The starting design was a three-helix minibinder of 85 residues, modelled against a ubiquitin-like domain-containing protein from Pentapetalae.

Target sequence: MAKLKVAGAWVGVLEVELDNWTVPMLRAEVARRSNLGTESINLISAGKVLRDDDGSQKLSQLGLKNNSKVLSSRVAVDEGKSLKAKFLAEEERIARLARLNGLGAEAASLPSSQQGVLGD

Starting binder sequence: MSEEEEKETISIIEQLKFNVVPNLRIIEDIGSKEPEVIRLYRRLVKLFRSLARSFMDENYDPGLEEFTDATVDLSMEVNEIVKRQ

This is the structural model for those sequences.
């Protein structure tokens, strides 16, 4: 038995048999613990979504080891170019909060009256 | 785009959309001034920026395994903060 550290839709430690378990089996166990359908979840490890929907490889053959970290995520289904704009807007929101709150630091360094002469 | 590049791109999007951004919002909503929570927020911001750059900049060659591990670790830390509220 090996331990996988799981976060995302469910947070916890799973004990698995790396040489016997497959991606569909791991997905099903995470789905069961999170009360989600298996088709609503992707598993992510080492920077990639784990596919292998037919279960042709064992988790060990896919590079999972004892104490490997796995993210269970909902499936993102589209979007393309609108995602770039969304992430740029998120960056602007983060930067604005840092200026207002002083939590990261440099919020007080911006003159309150400047920049963005937006007219409001 | 190769199948492997597609799996990496989808991974970056899903980490950002369904884990890192929501966790930033959770920590912001808690509004804690504790140094531990402030440091966690800064680490989430850094991770957000690294993942977003990986998505937007074709020439950026990141350690995607390290980013995935950080996403899991920071999510677990957020969960611990939430539990003690």

The binder covered two surfaces. Its first and third helices lay across the target's strands and loops, around I44, V49, K69 and L71. Its first and second helices held a target helix bearing L83, F87 and I94, where binder R25, E28 and R49 formed salt bridges with target E90, R93 and E91.

All structures and changes in binding described here were predicted, and none was measured. Each step mutated the baseline, the best design up to that point.

## Step 1: Positions 8, 18, 73 and 75

The mutations were E to Y at position 8, F to N at 18, D to N at 73 and S to A at 75. E8 had touched target K48, F18 had covered target R74 to A76, and D73 had paired with target K69. S75 had grazed target A7 and G8.

The variant scored far below the baseline. N18 traded aromatic packing for hydrogen bonds to target S73 and R74, and N73 reduced a salt bridge to a hydrogen bond. Either change could have contributed.

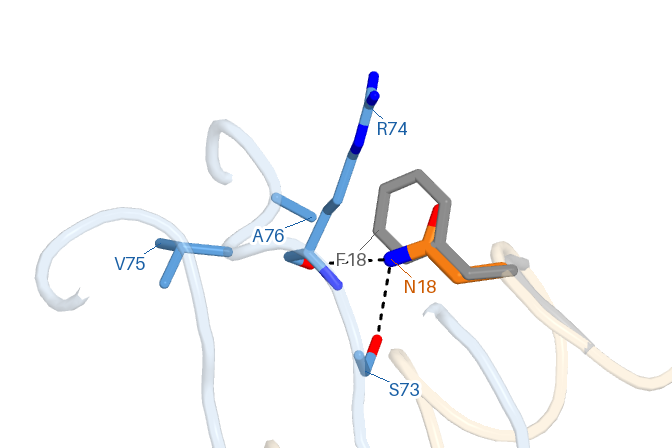
F to N at binder position 18 near target S73 to A76, with the old side chain gray, the new one orange and target residues blue. The close-ups each come from a single predicted structure, whose polar contacts are dashed; only those that persist from model to model count as bonds in the text.

## Step 2: Positions 14, 45, 48 and 68

This step combined E to F at position 14, V to M at 45, F to Y at 48 and T to N at 68. E14 had hydrogen-bonded to target N42 and A76, and T68 to the target G47 backbone. V45 and F48 had shared target I94, with F48 also reaching F87, E90 and E91.

The result was a far poorer predicted binder. The pose moved, and M45 made no lasting contact. Y48 hydrogen-bonded to target E91 but left F87, while F14 and N68 lost their predecessors' hydrogen bonds. No single cause could be identified.

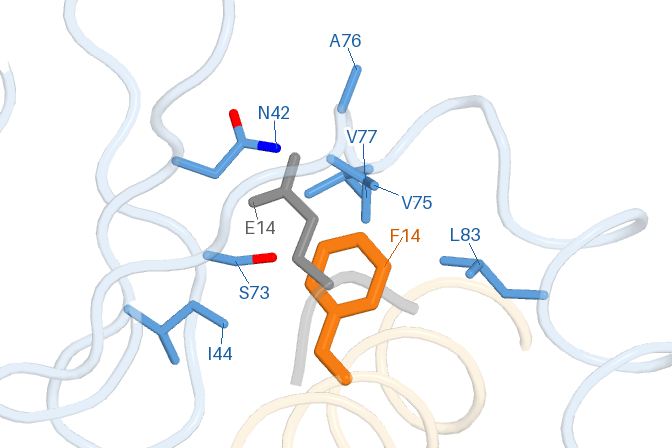
E to F at binder position 14, with target N42, I44, S73, A76 and L83.

## Step 3: Position 7

The mutation was K to I at position 7, where the first-helix lysine lay against target R51 and made a backbone hydrogen bond with target V49.

The design ranked level with the baseline and was not kept. I7 added packing against target K48 and V49 and preserved the hydrogen bond, which needs no particular side chain.

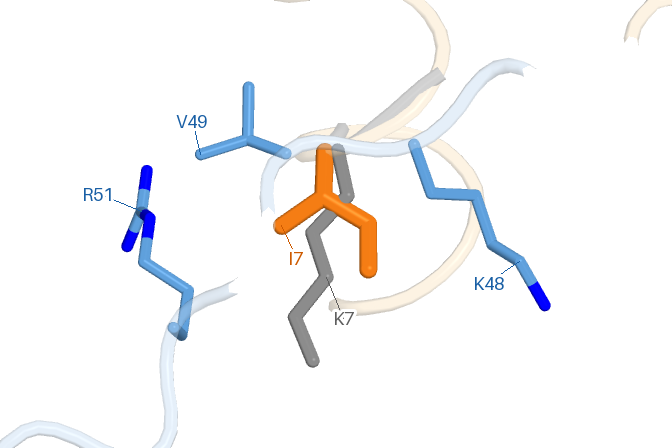
K to I at binder position 7, with target K48, V49 and R51.

## Step 4: Position 14

Next came E to V at position 14, removing the first-helix glutamate that bridged target N42 and the A76 backbone.

This variant ranked far worse. V14 touched target I44 and S73 instead, and binder F18 lost target V75. Valine cannot make side-chain hydrogen bonds, and its branching suits helices poorly, so both chemistry and shape may have mattered.

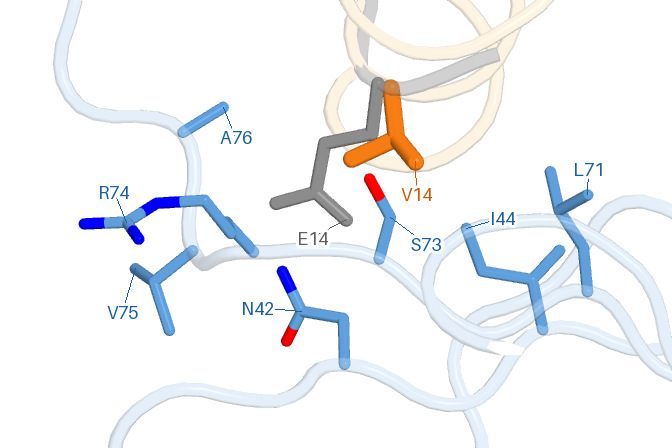
E to V at binder position 14, with target N42, I44, S73 and A76.

## Step 5: Positions 14, 38, 42 and 55

The changes were E to A at position 14, I to V at 38, R to E at 42 and F to Y at 55. E14 had bonded to target N42 and A76, I38 had touched target L103, and R42 had no regular partner. F55 had rested on target L83, K84 and F87.

The design scored about the same, and the baseline stayed. Y55 retained its packing and added hydrogen bonds to target D78 and G80. A14 made only faint contacts, so the glutamate's bonds were evidently replaceable. Either Y55 compensated, or the small, helix-friendly alanine fitted where valine had not.

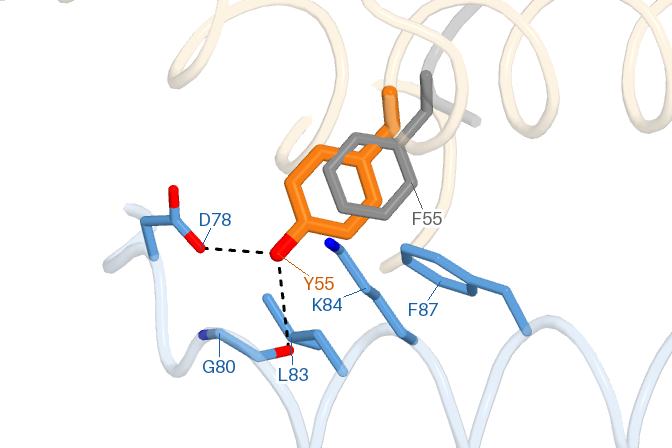
F to Y at binder position 55, with target D78, G80, L83, K84 and F87.

## Step 6: Position 72

V to I at position 72 enlarged a third-helix residue seated among target A7, K69, V70 and L71.

It scored below the baseline. I72 had the same neighbours, but binder Q15 lost target L71 and binder T68 lost target I44. The extra carbon probably crowded an already filled site.

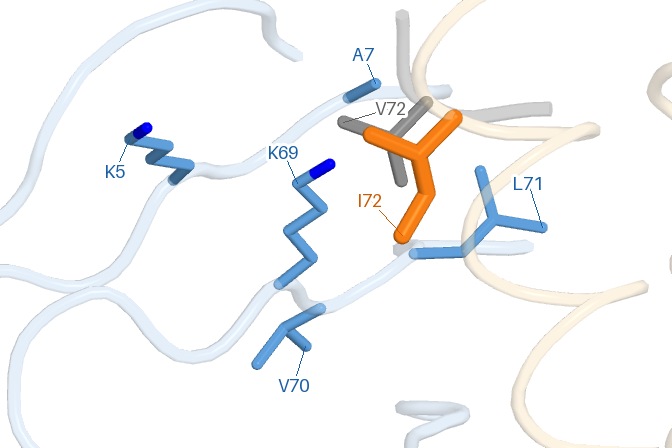
V to I at binder position 72, with target A7, K69, V70 and L71.

## Step 7: Position 48

F to H at position 48 altered the second-helix ring lying against target F87, E90, E91 and I94.

The variant was a better predicted binder and became the baseline. H48 gave up target I94, kept the other three neighbours and hydrogen-bonded to E91. A polar ring plausibly suited this partly acidic patch, and unlike the earlier tyrosine it stayed on F87.

The binder also repositioned, which may have contributed. Its E4 and K7 lost contacts, while its E8 paired with target R51 and its I12 met target I44.

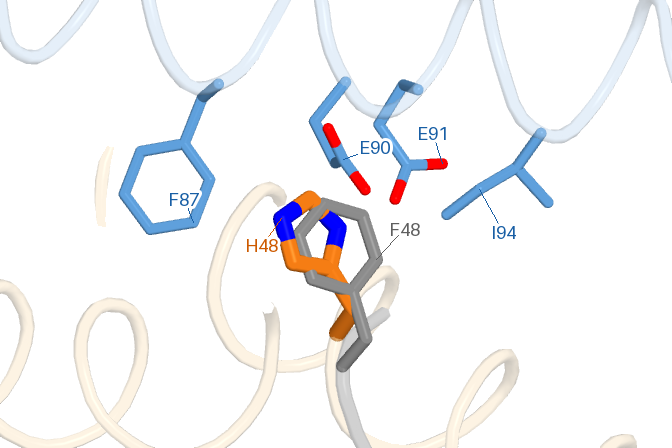
F to H at binder position 48, with target F87, E90, E91 and I94.

## Step 8: Positions 14, 38, 48 and 79

The mutations were E to A at position 14, I to V at 38, H to F at 48 and N to D at 79. In the new pose, E14 touched target L83, I38 was free, H48 bonded to target E91 and N79 touched target V11.

The design ranked worse. F48 regained target I94 but lost the hydrogen bond, and the binder moved, breaking its E8 salt bridge. This agreed with step 7, although the reversal was not tested alone.

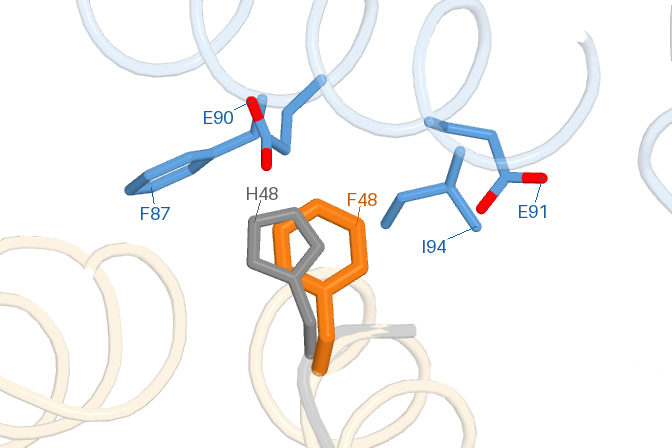
H to F at binder position 48, with target F87, E90, E91 and I94.

## Step 9: Positions 17, 41, 42 and 64

This step made K to I at position 17, Y to H at 41, R to T at 42 and L to Q at 64. K17 had lain along target K86 and F87, and L64 against target G47. Y41 had brushed target L97 and L110, while R42 was unengaged.

The variant fell far below the baseline. I17 kept only target F87, and a change of pose separated binder I13 from F87 and binder E8 from target R51. The damage may have come from these scattered losses.

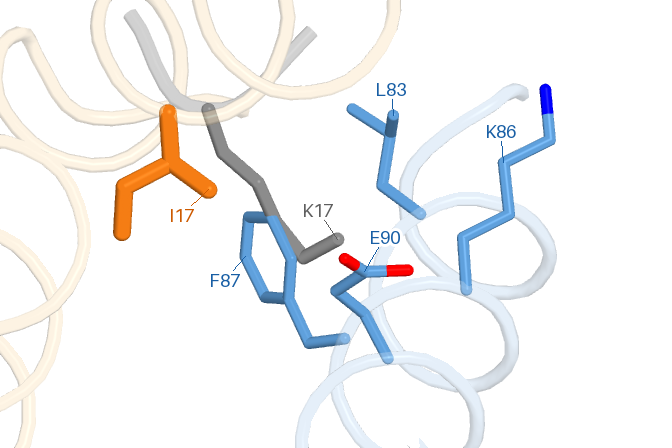
K to I at binder position 17, with target L83, K86, F87 and E90.

## Step 10: Position 76

M to F at position 76 replaced a third-helix methionine that touched target K5.

The ranking was essentially unchanged, and the mutation was not adopted. F76 spread over target K5, V6, V11, G12 and V13, and binder D73 gained a salt bridge with K5. The contacts did not explain why this brought no benefit.

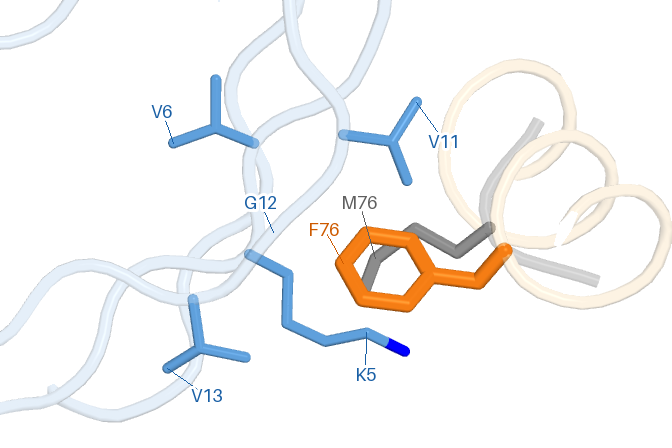
M to F at binder position 76, with target K5, V6 and V11 to V13.

## Step 11: Positions 14, 27, 41 and 65

The changes were E to H at position 14, I to V at 27, Y to G at 41 and E to I at 65. E14 had touched target L83 and E65 target A46, while I27 and Y41 had little or no target contact.

A far poorer predicted binder resulted. H14 and I65 kept the same partners, but the pose changed and binder V21 and R25 lost target E90. Glycine may also have loosened the second helix.

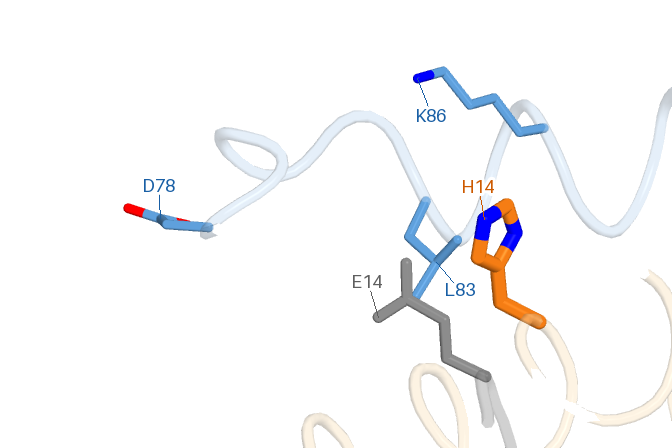
E to H at binder position 14, with target D78, L83 and K86.

## Step 12: Positions 29, 41, 51 and 55

This variant carried D to T at position 29, Y to E at 41, L to V at 51 and F to V at 55. D29 was free and Y41 nearly so. L51 and F55 both lay against target F87, with F55 extending to L83 and K84.

It ranked below the baseline. Both valines kept those neighbours but probably covered them less fully. The binder also shifted, and its Q15 lost a hydrogen bond to target N42.

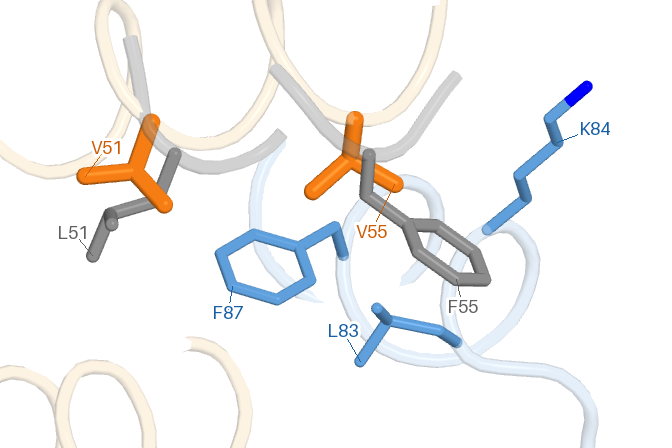
F to V at binder position 55 and L to V at 51, with target L83, K84 and F87.

## Step 13: Positions 12, 56, 64 and 73

The mutations were I to K at position 12, M to L at 56, L to K at 64 and D to F at 73. I12 had touched target I44 and V49, M56 target K84, F87 and L88, and L64 target G47. D73 had paired with target K69.

The design scored far worse, and its placement on the target could not be predicted reliably. Putting lysines at hydrophobic contacts while removing a salt bridge was a plausible cause, but there were no dependable contacts to confirm it.

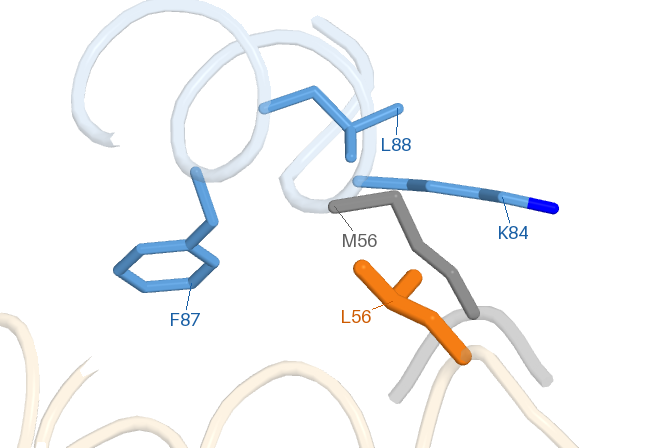
M to L at binder position 56, with target K84, F87 and L88.

## Step 14: Positions 12, 13, 38 and 49

This step combined I to Q at position 12, I to Y at 13, I to W at 38 and R to K at 49. I12 had met target I44 and V49, and I13 target F87. I38 was free, and R49 skimmed target E91.

The variant ranked far worse. In an altered pose, Y13 still touched target F87, but Q12, W38 and K49 held no steady partner. As in step 13, losing the hydrophobic residue at 12 was one possible cause.

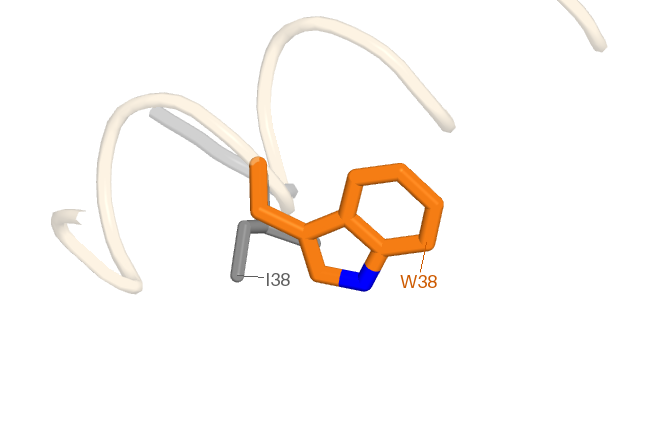
I to W at binder position 38, with the old binder laid onto the new pose and no target residue near enough to draw.

## Step 15: Positions 15, 27, 61 and 76

The changes were Q to H at position 15, I to M at 27, D to G at 61 and M to F at 76. Q15 had hydrogen-bonded to target N42 and S73 and touched I44. M76 had touched target K5, while I27 and the loop residue D61 were unengaged.

The design scored above the baseline and replaced it. H15 preserved both hydrogen bonds and added packing against target N42, while F76 again covered the target patch from K5 to V13. M27 only grazed target L118, and G61 touched nothing. Because F76 alone had been neutral, the gain probably needed at least one of the other mutations.

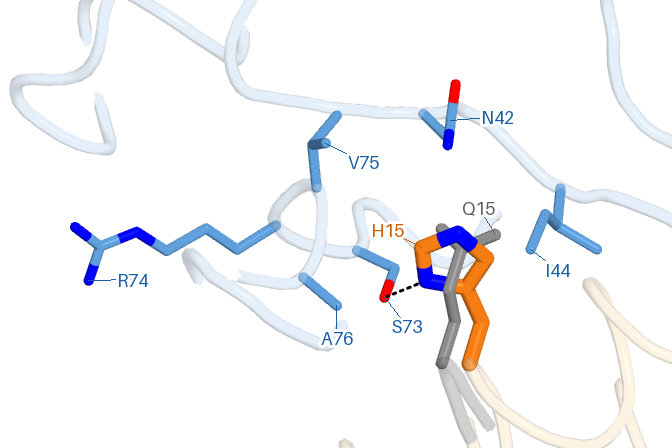
Q to H at binder position 15, with target N42, I44 and S73.

## Step 16: Positions 19, 33, 42 and 65

The mutations were N to V at position 19, K to H at 33, R to W at 42 and E to Q at 65. N19 had touched target L71 and hydrogen-bonded to S73, and R42 now bonded to target Q115. K33 was free, and E65 touched target A46.

The result was a far poorer predicted binder. V19 lay against target G8 and L71, and W42 scarcely reached target E106. Both hydrogen bonds were gone, which may explain the decline.

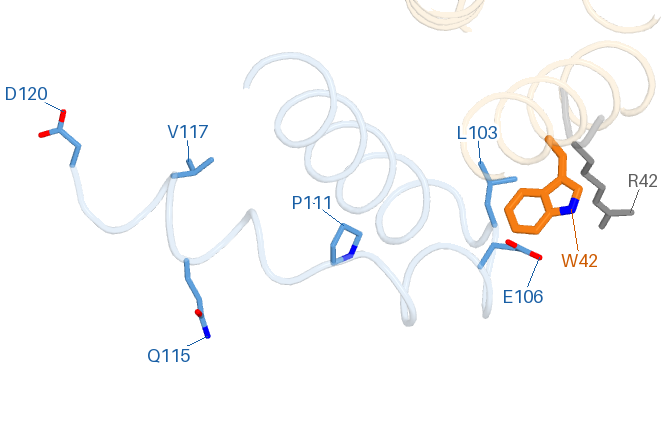
R to W at binder position 42, with target E106, Q115 and V117.

## What the predictions favor

The best design came from step 15 and ranked far better than the start, with a confidently predicted interface. It carried H48 from step 7 together with H15, M27, G61 and F76.

Final binder sequence: MSEEEEKETISIIEHLKFNVVPNLRIMEDIGSKEPEVIRLYRRLVKLHRSLARSFMDENYGPGLEEFTDATVDLSFEVNEIVKRQ

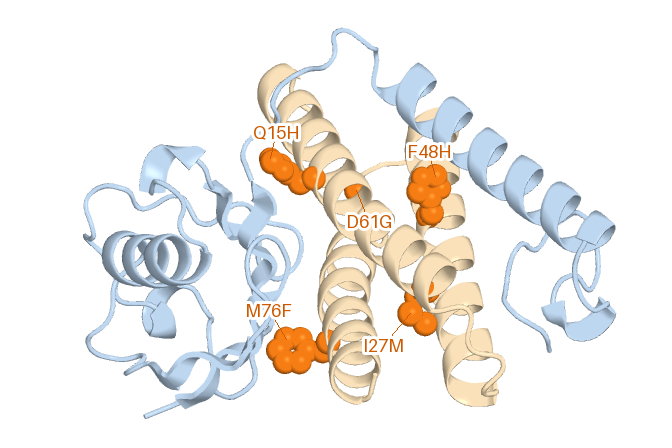
The final complex, with the target pale blue, the binder pale orange and side chains that differ from the start shown as orange spheres.

Along the target helix, the predictions favored hydrophobic cover for L83 to L88, supplied by binder I13, L51, F55 and M56, with polar partners beside it. Histidine at binder position 48, touching target F87 and bonding to E91, was the only improvement traced to a single mutation. Binder R25 and E28 complemented target E90 and R93.

On the strands and loops, the favored design offered hydrogen-bonding residues at binder positions 15 and 19 for target N42 and S73, and at 68 for the G47 backbone. It placed a hydrophobic residue at 12 against target V49, a compact valine at 72, and acids at 8 and 73 facing target R51 and K69.

The clearest substitutions to avoid were isoleucine at 72 and, in the starting pose, valine at 14. Combined mutations also argued, less directly, against polar residues at 12 and smaller ones at 51 and 55. Extra packing alone, at 7 or 76, did not improve predicted binding.